Scientist: The target is a transketolase C-terminal domain-containing protein, and the binder is a 73-residue minibinder.

The target sequence is: MLGSKGHVPEGLYEIPLGEANIVREGTDATVVAIGKMVSEAEKAAATLTEEGIEVEIIDPRTLLPFDMDTVIKSAKKTNRIVIVHEAVKNGGIGAEISAQIQEQAFDYLDAPVTRVAAPFAPVPFSPALEQSYVPNAESIAKGVRDVLHRNI

The starting binder is: MTTREFIAALRAMKRAKDALREELERKGYPTGGIFLFGASLEEQGALDDSRLRELYERFEAARAEERRASRLV

Predicted starting complex, target first:
Amino acid sequence: MLGSKGHVPEGLYEIPLGEANIVREGTDATVVAIGKMVSEAEKAAATLTEEGIEVEIIDPRTLLPFDMDTVIKSAKKTNRIVIVHEAVKNGGIGAEISAQIQEQAFDYLDAPVTRVAAPFAPVPFSPALEQSYVPNAESIAKGVRDVLHRNI
Amino acid sequence: MTTREFIAALRAMKRAKDALREELERKGYPTGGIFLFGASLEEQGALDDSRLRELYERFEAARAEERRASRLV
């Protein structure tokens, strides 16, 4: 192994930051799933595909930096967006993503951006109570069905 | 009406909208959301073009069908 920094190409050691992952391709709606919500979005997609609904699932992987370009490209393709996050743990991020989508892709939206999250609430007293406020596969599927019936 | 029939109507509306948007872009018209309304297209003279008029009429028919299907599911 070469013993100095000058002998190792810097590009080979950089971690690709800010690249989102398209977990599932689809055309009917886009689900942007934050963190642990990715697995619940995949479960929702399995139910939805049996109904004839094909959703795209984007895992941003990082929130700073955030890959807005991938999200915008998907929004221009599907025209309907659902953002899923744990409201208690990730408050605000869904609103920021929604604002950016509206600023960059408003003309492509067929429905308002929908957020699936728990309502705002005081800090929970326990982890078990906190878990009852997070989205799951059924609430995600409902959010997708709702956005498909909305029109601008 | 079934969910699958509604989704088919939704996809048809999207295809018709995309086709209209693409031809508007090719011909140098604005394609923002408000400019896809018939009153805006007529004010700009876009509907004097027979191809654009055909695409607009297809889009409006598909949009009407999608809205009807949405109410029945």

What is the site like?

Colleague: It is mostly helices and loops, offering exposed backbone, acidic Asp28, Asp107 and Asp110, and hydrophobic Ile53 and Leu148. All structures and binding outcomes here are computer predictions, not measurements. Each mutant is built on the running best and compared with it.

Scientist: What happens with Thr3Trp, Gly33Tyr and Val73Asn?

Colleague: The modelled interface deteriorates sharply. In helix 1, Trp3 trades the target's Glu51 for Arg145 and His149. Loop residue Tyr33 adds a hydrogen bond to the target's Ile152 backbone, while polar Asn73 nearly loses valine's contact with target His149. No single mutation can be blamed, and the start remains the running best.

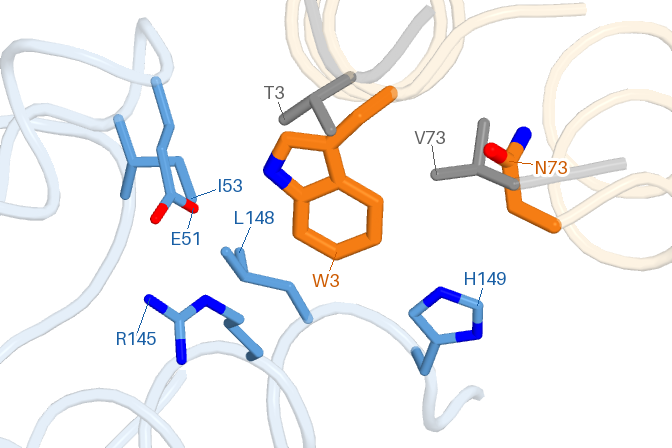
Thr3Trp and Val73Asn, with old side chains gray, new ones orange, and target residues including Ile53 and His149 blue. Each close-up shows one of several predicted models, with close polar atoms joined by dashes; some don't hold up in repeat predictions, and the text doesn't count them.

Scientist: And Leu36Gln, in the binder's loop?

Colleague: Computed binding goes up, making this the running best. Leucine had no stable partner, whereas glutamine rests against the target's Phe106 and Ile152 and hydrogen-bonds to its Leu109 backbone. The amide plausibly helps by satisfying exposed backbone, which leucine's side chain cannot do.

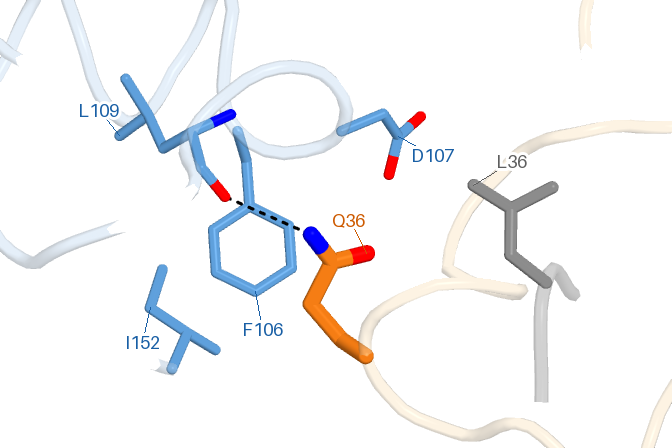
Leu36Gln near target Phe106, Leu109 and Ile152, with the old binder overlaid on the new pose.

Scientist: What about Arg11Glu, Lys14Thr, Arg21Leu and Ser70His?

Colleague: They are predicted to be severely damaging, and the binder cannot be placed reliably. The basic helix 1 residues had hydrogen-bonded to target backbone, and Ser70 in helix 3 to target His149. Arg11 also formed a salt bridge with target Asp28, which glutamate would probably repel.

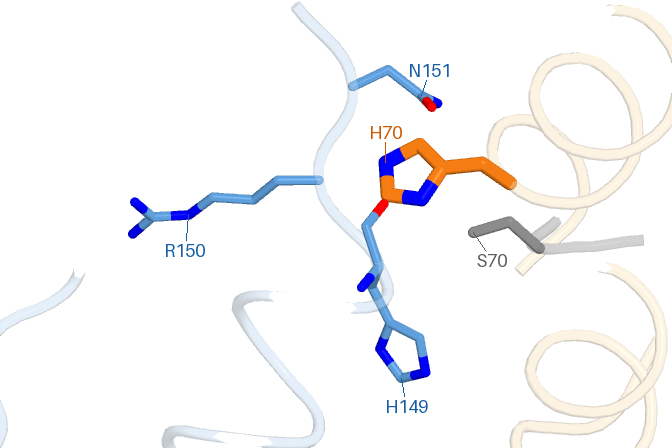
Ser70His beside target His149, Arg150 and Asn151.

Scientist: How do Phe6Leu, Lys14His, Glu25Ala and Ser70Asn fare?

Colleague: Computed binding falls steeply, leaving no trustworthy arrangement to inspect. In helix 1, Phe6 had covered the target's Leu148 and His149, and Lys14 had reached its Thr27 and Thr78 backbone. Shorter side chains may miss those partners, though the effects cannot be separated.

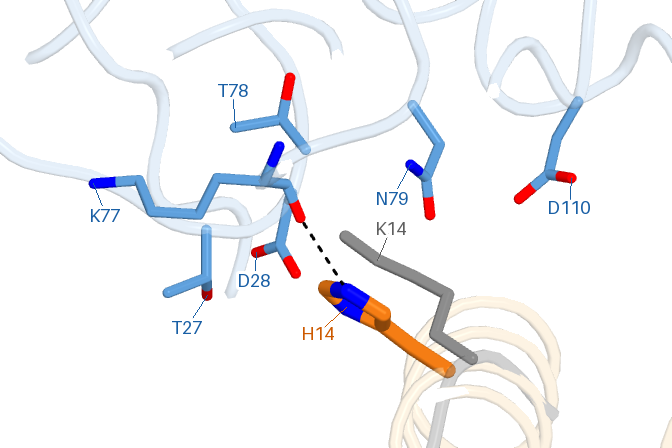
Lys14His among target Thr27, Lys77, Thr78 and Asn79.

Scientist: What of Arg4Lys, Phe6Thr, Glu25Ile and Phe35His?

Colleague: They are expected to reduce affinity greatly. In helix 1, Lys4 lacks arginine's hydrogen bond to the target's Glu50 backbone, and little Thr6 loses the ring's contacts. Those losses may outweigh a new bond from the loop's His35 to the backbone of target Asp107.

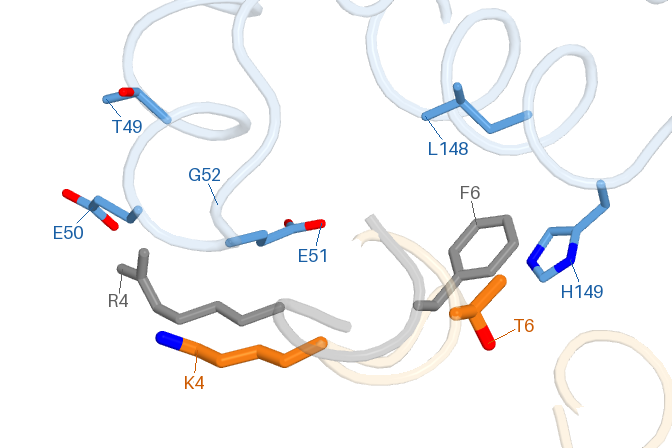
Arg4Lys and Phe6Thr near target Glu50, Glu51, Leu148 and His149.

Scientist: And Leu10Met, in helix 1?

Colleague: The modelled interface deteriorates. Leucine only grazed the target's Arg80 and Leu148. Methionine presses against both and against target Asp28, while the binder's Glu66 gains a salt bridge to Arg80. These added contacts don't explain the decline.

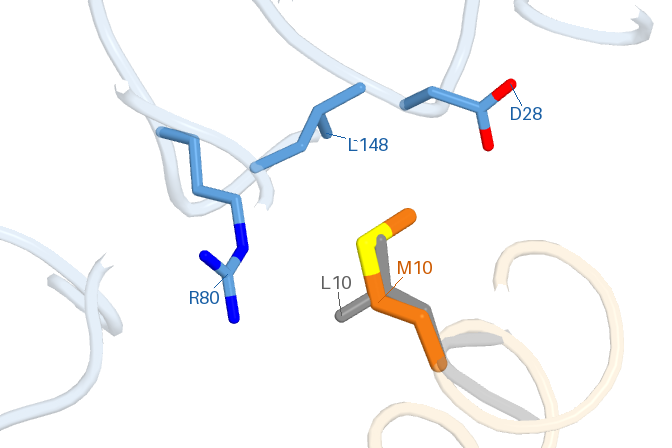
Leu10Met beside target Asp28, Arg80 and Leu148.

Scientist: What do Arg4Tyr, Phe6Leu, Arg67Leu and Val73Ile do?

Colleague: Computed binding goes down a long way. Tyr4 preserves arginine's contacts, but Leu6 loses target Leu148, Ile73 leaves target His149, and the binder's Ser70 loses a hydrogen bond to that histidine. A looser hold on this target helix is a possible cause.

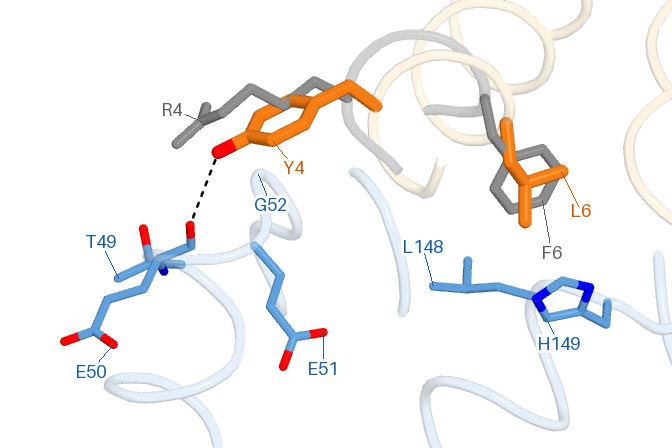
Arg4Tyr and Phe6Leu with target Glu50, Glu51, Leu148 and His149.

Scientist: How about Phe35Leu?

Colleague: It is predicted to be tolerated, with no clear gain. The loop's phenylalanine had no lasting contact, and leucine meets the target's Ile152, apparently to little effect. The running best still carries only Leu36Gln.

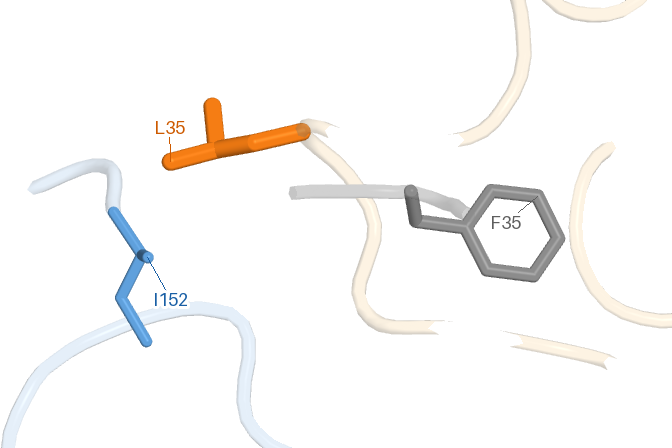
Phe35Leu near target Ile152, with the old binder overlaid on the new pose.

Scientist: And Arg4Phe, Leu10Phe, Phe37Ile and Glu66Pro?

Colleague: This mutant is expected to reduce affinity. Phe10 settles against the target's Arg80 and Leu148, but Phe4 cannot make arginine's hydrogen bond. The binder shifts, and its Gly33 loses a bond to target Asp107. Proline might also distort helix 3.

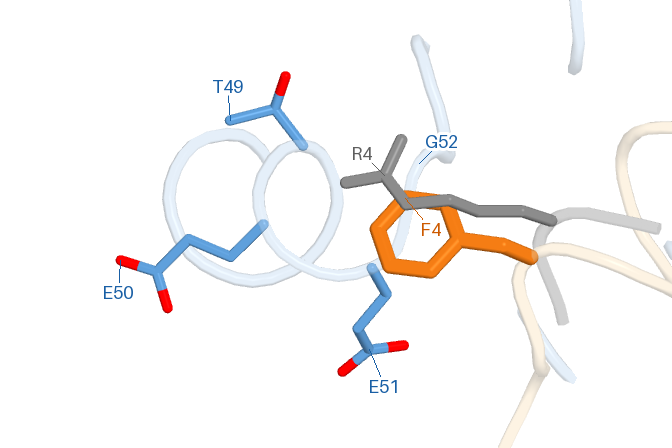
Arg4Phe beside target Glu50, Glu51 and Gly52.

Scientist: What does Glu66Arg do in helix 3?

Colleague: It is predicted to be highly damaging. Glutamate lay loosely beside the target's Arg80, Leu148 and Asn151. Arginine hydrogen-bonds to Asn151 and nearby target backbone, but brings its positive charge close to Arg80. Repulsion may cost more than those bonds return.

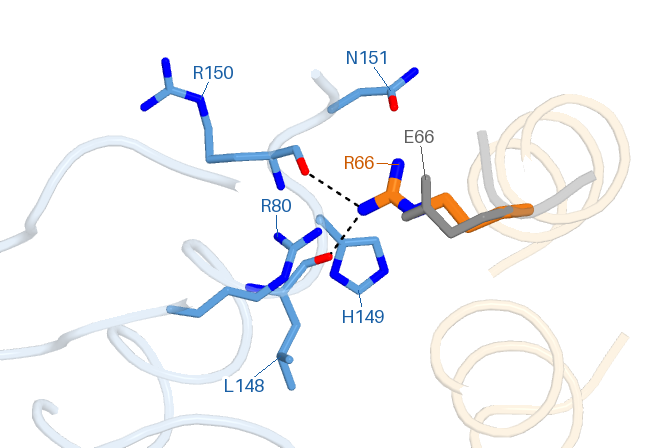
Glu66Arg near target Arg80, Leu148, Arg150 and Asn151.

Scientist: What about Ile7Met, Gly33Asn and Phe37Gln?

Colleague: The modelled interface improves, and all three join the running best. In helix 1, flexible Met7 keeps isoleucine's contact with target Ile53 and also reaches Asp28 and Leu148. Where glycine's backbone bonded to target Asp107, Asn33 hydrogen-bonds to the backbone of target Phe106 and Leu109. Gln37, in helix 2, has no stable partner. Met7 and Asn33 look the likelier contributors, but this mutant cannot separate them.

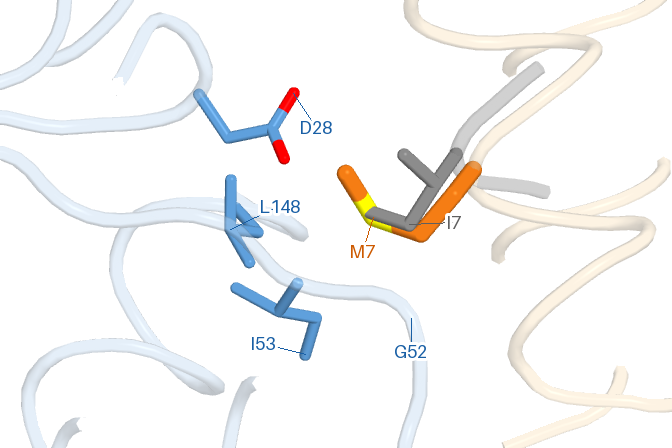
Ile7Met among target Asp28, Ile53 and Leu148.

Scientist: And Lys17Arg, in helix 1?

Colleague: Computed binding holds level, so the running best stays. Arginine keeps lysine's salt bridge to the target's Asp110 and adds a hydrogen bond to its Asn79. Either positive side chain seems to serve.

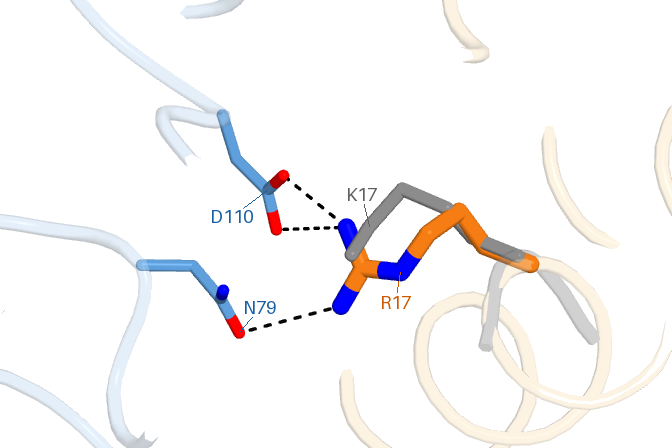
Lys17Arg beside target Asn79 and Asp110.

Scientist: What if Glu5Asp, Lys17Arg, Thr31Val and Phe35Leu come together?

Colleague: They are expected to enhance affinity, and all four are carried forward. Arg17 again engages target Asn79 and Asp110, and Leu35 lies against Asp110 as phenylalanine did. Asp5 in helix 1 has no firm contact, and Val31 in the loop only brushes target Asp107. Lys17Arg and Phe35Leu each made little difference earlier, and the contacts leave the gain unexplained.

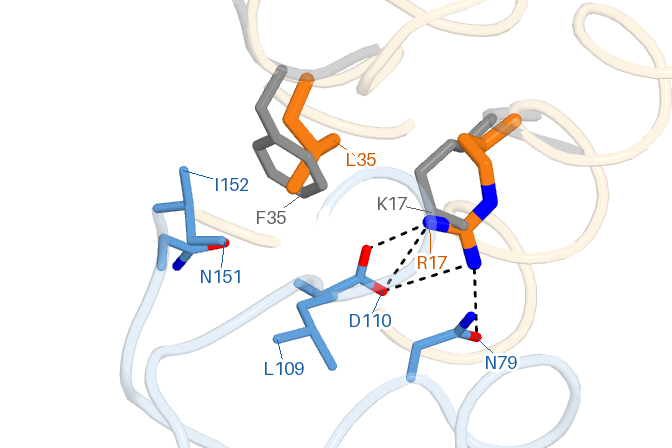
Phe35Leu and Lys17Arg near target Asn79, Asp110 and Ile152.

Scientist: How does Arg17Leu fare?

Colleague: Computed binding drops sharply. Leucine gives up both the salt bridge to target Asp110 and the hydrogen bond to target Asn79. Since lysine and arginine performed alike, their shared charge is probably what matters.

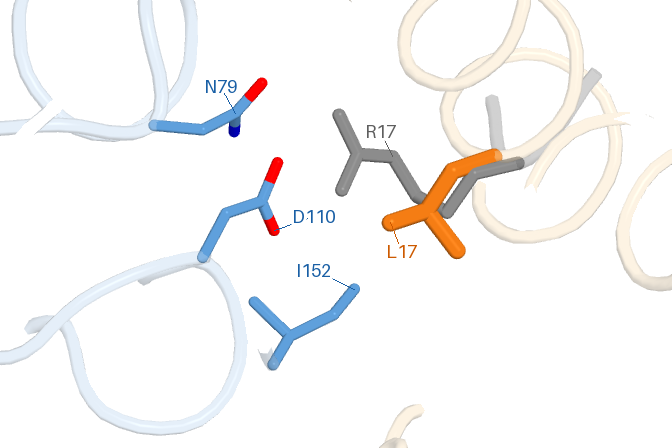
Arg17Leu with target Asn79, Asp110 and Ile152.

Scientist: And Asn33Ile?

Colleague: The modelled interface deteriorates badly. The hydrogen bonds to the target's Phe106 and Leu109 backbone vanish, and isoleucine finds no lasting partner. This loop position seems to suit a compact polar residue, which also fits the poor showing of the mutant containing bulky Tyr33.

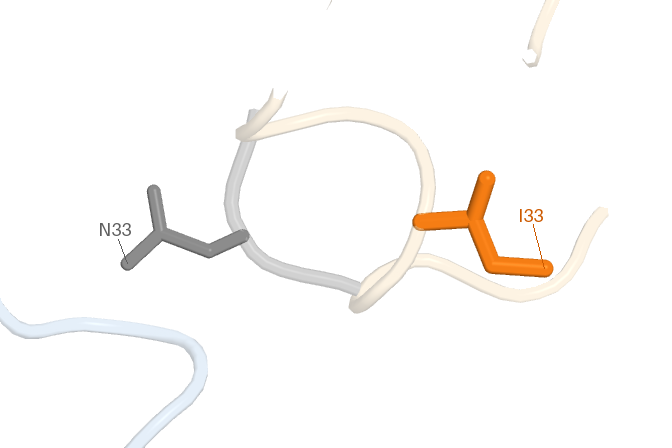
Asn33Ile, with the old binder overlaid on the new pose and no target residue near enough to draw.

Scientist: What happens with Thr3Tyr, Arg11Trp, Arg21Ala and Ser70Tyr?

Colleague: The set is predicted to be very damaging, and no dependable complex emerges. It removes the arginines that held the target's Asp28, Asp107 and Tyr108, and puts large rings where small residues met its Ile53 and His149. Lost polar contacts and crowding could both contribute.

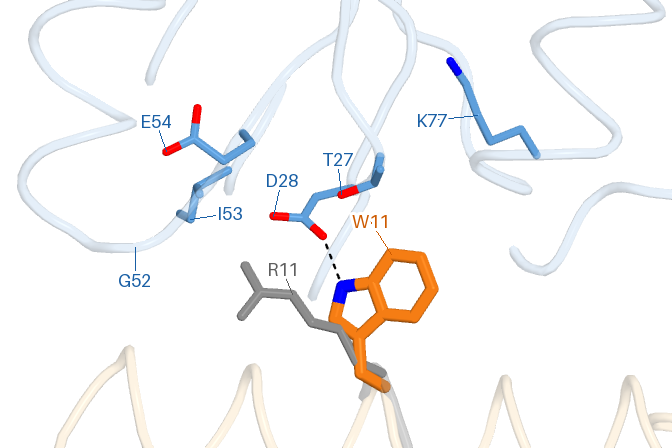
Arg11Trp near target Asp28, Gly52 and Ile53.

Scientist: What about Ile34Leu, in the loop?

Colleague: Expected affinity is essentially unchanged, and the mutation is not kept. Isoleucine only skimmed target Asp107 and leucine has no persistent contact, so this side chain probably contributes little.

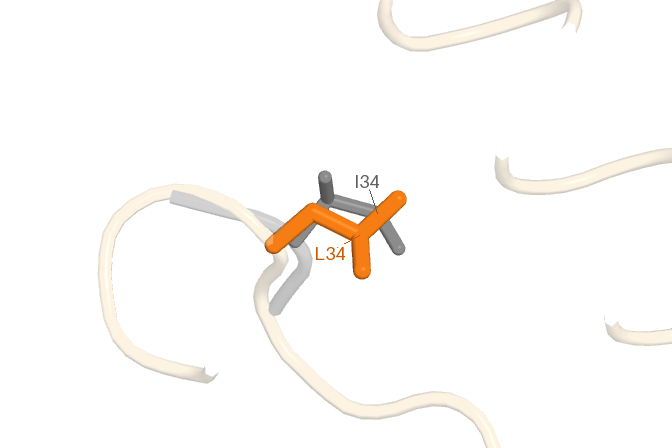
Ile34Leu, with no target residue near enough to draw.

Scientist: And Gln36Leu?

Colleague: The reversal is predicted to be tolerated without benefit, so glutamine stays. Glutamine touched target Ile152, and leucine touches both that and target Phe106. By now the binder's Asn33, rather than Gln36, bonds to the target's Leu109 backbone, which may be why glutamine's earlier advantage has faded.

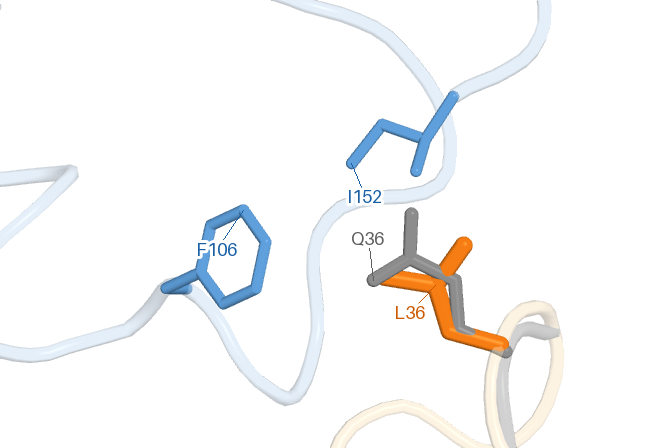
Gln36Leu beside target Phe106 and Ile152.

Scientist: Which design is best overall?

Colleague: The one carrying Glu5Asp, Ile7Met, Lys17Arg, Thr31Val, Gly33Asn, Phe35Leu, Leu36Gln and Phe37Gln. Its computed binding is far better than the start's, and its interface is predicted with confidence.

Its sequence is: MTTRDFMAALRAMKRARDALREELERKGYPVGNILQQGASLEEQGALDDSRLRELYERFEAARAEERRASRLV

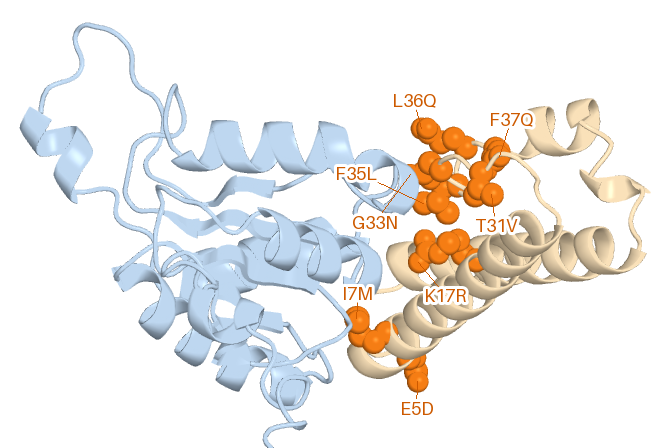
The whole final complex, with the target pale blue, the binder pale orange and side chains that differ from the start as orange spheres.

Scientist: So what does this target want from a binder?

Colleague: The predictions favor a helix with a basic face, beside a loop that hydrogen-bonds to exposed target backbone. The clearest evidence is for a positive charge at binder position 17, facing target Asp110, and asparagine at 33, facing the backbone of target Phe106 and Leu109. The binder's Arg4, Arg11, Lys14 and Arg21 bond to further target backbone, with Arg11 also pairing with target Asp28, though these were only changed in groups.

With the same caveat, the predictions favor hydrophobic Phe6 and Met7 over the target's Ile53 and Leu148 patch, and small Ser70 and Val73 at its His149. Binder positions 34 to 36 tolerate leucine. The things to avoid are aliphatic residues at 17 or 33, methionine at 10, arginine at 66 beside target Arg80, and replacing several of the basic residues at once. Extra contacts alone do not ensure better predicted binding.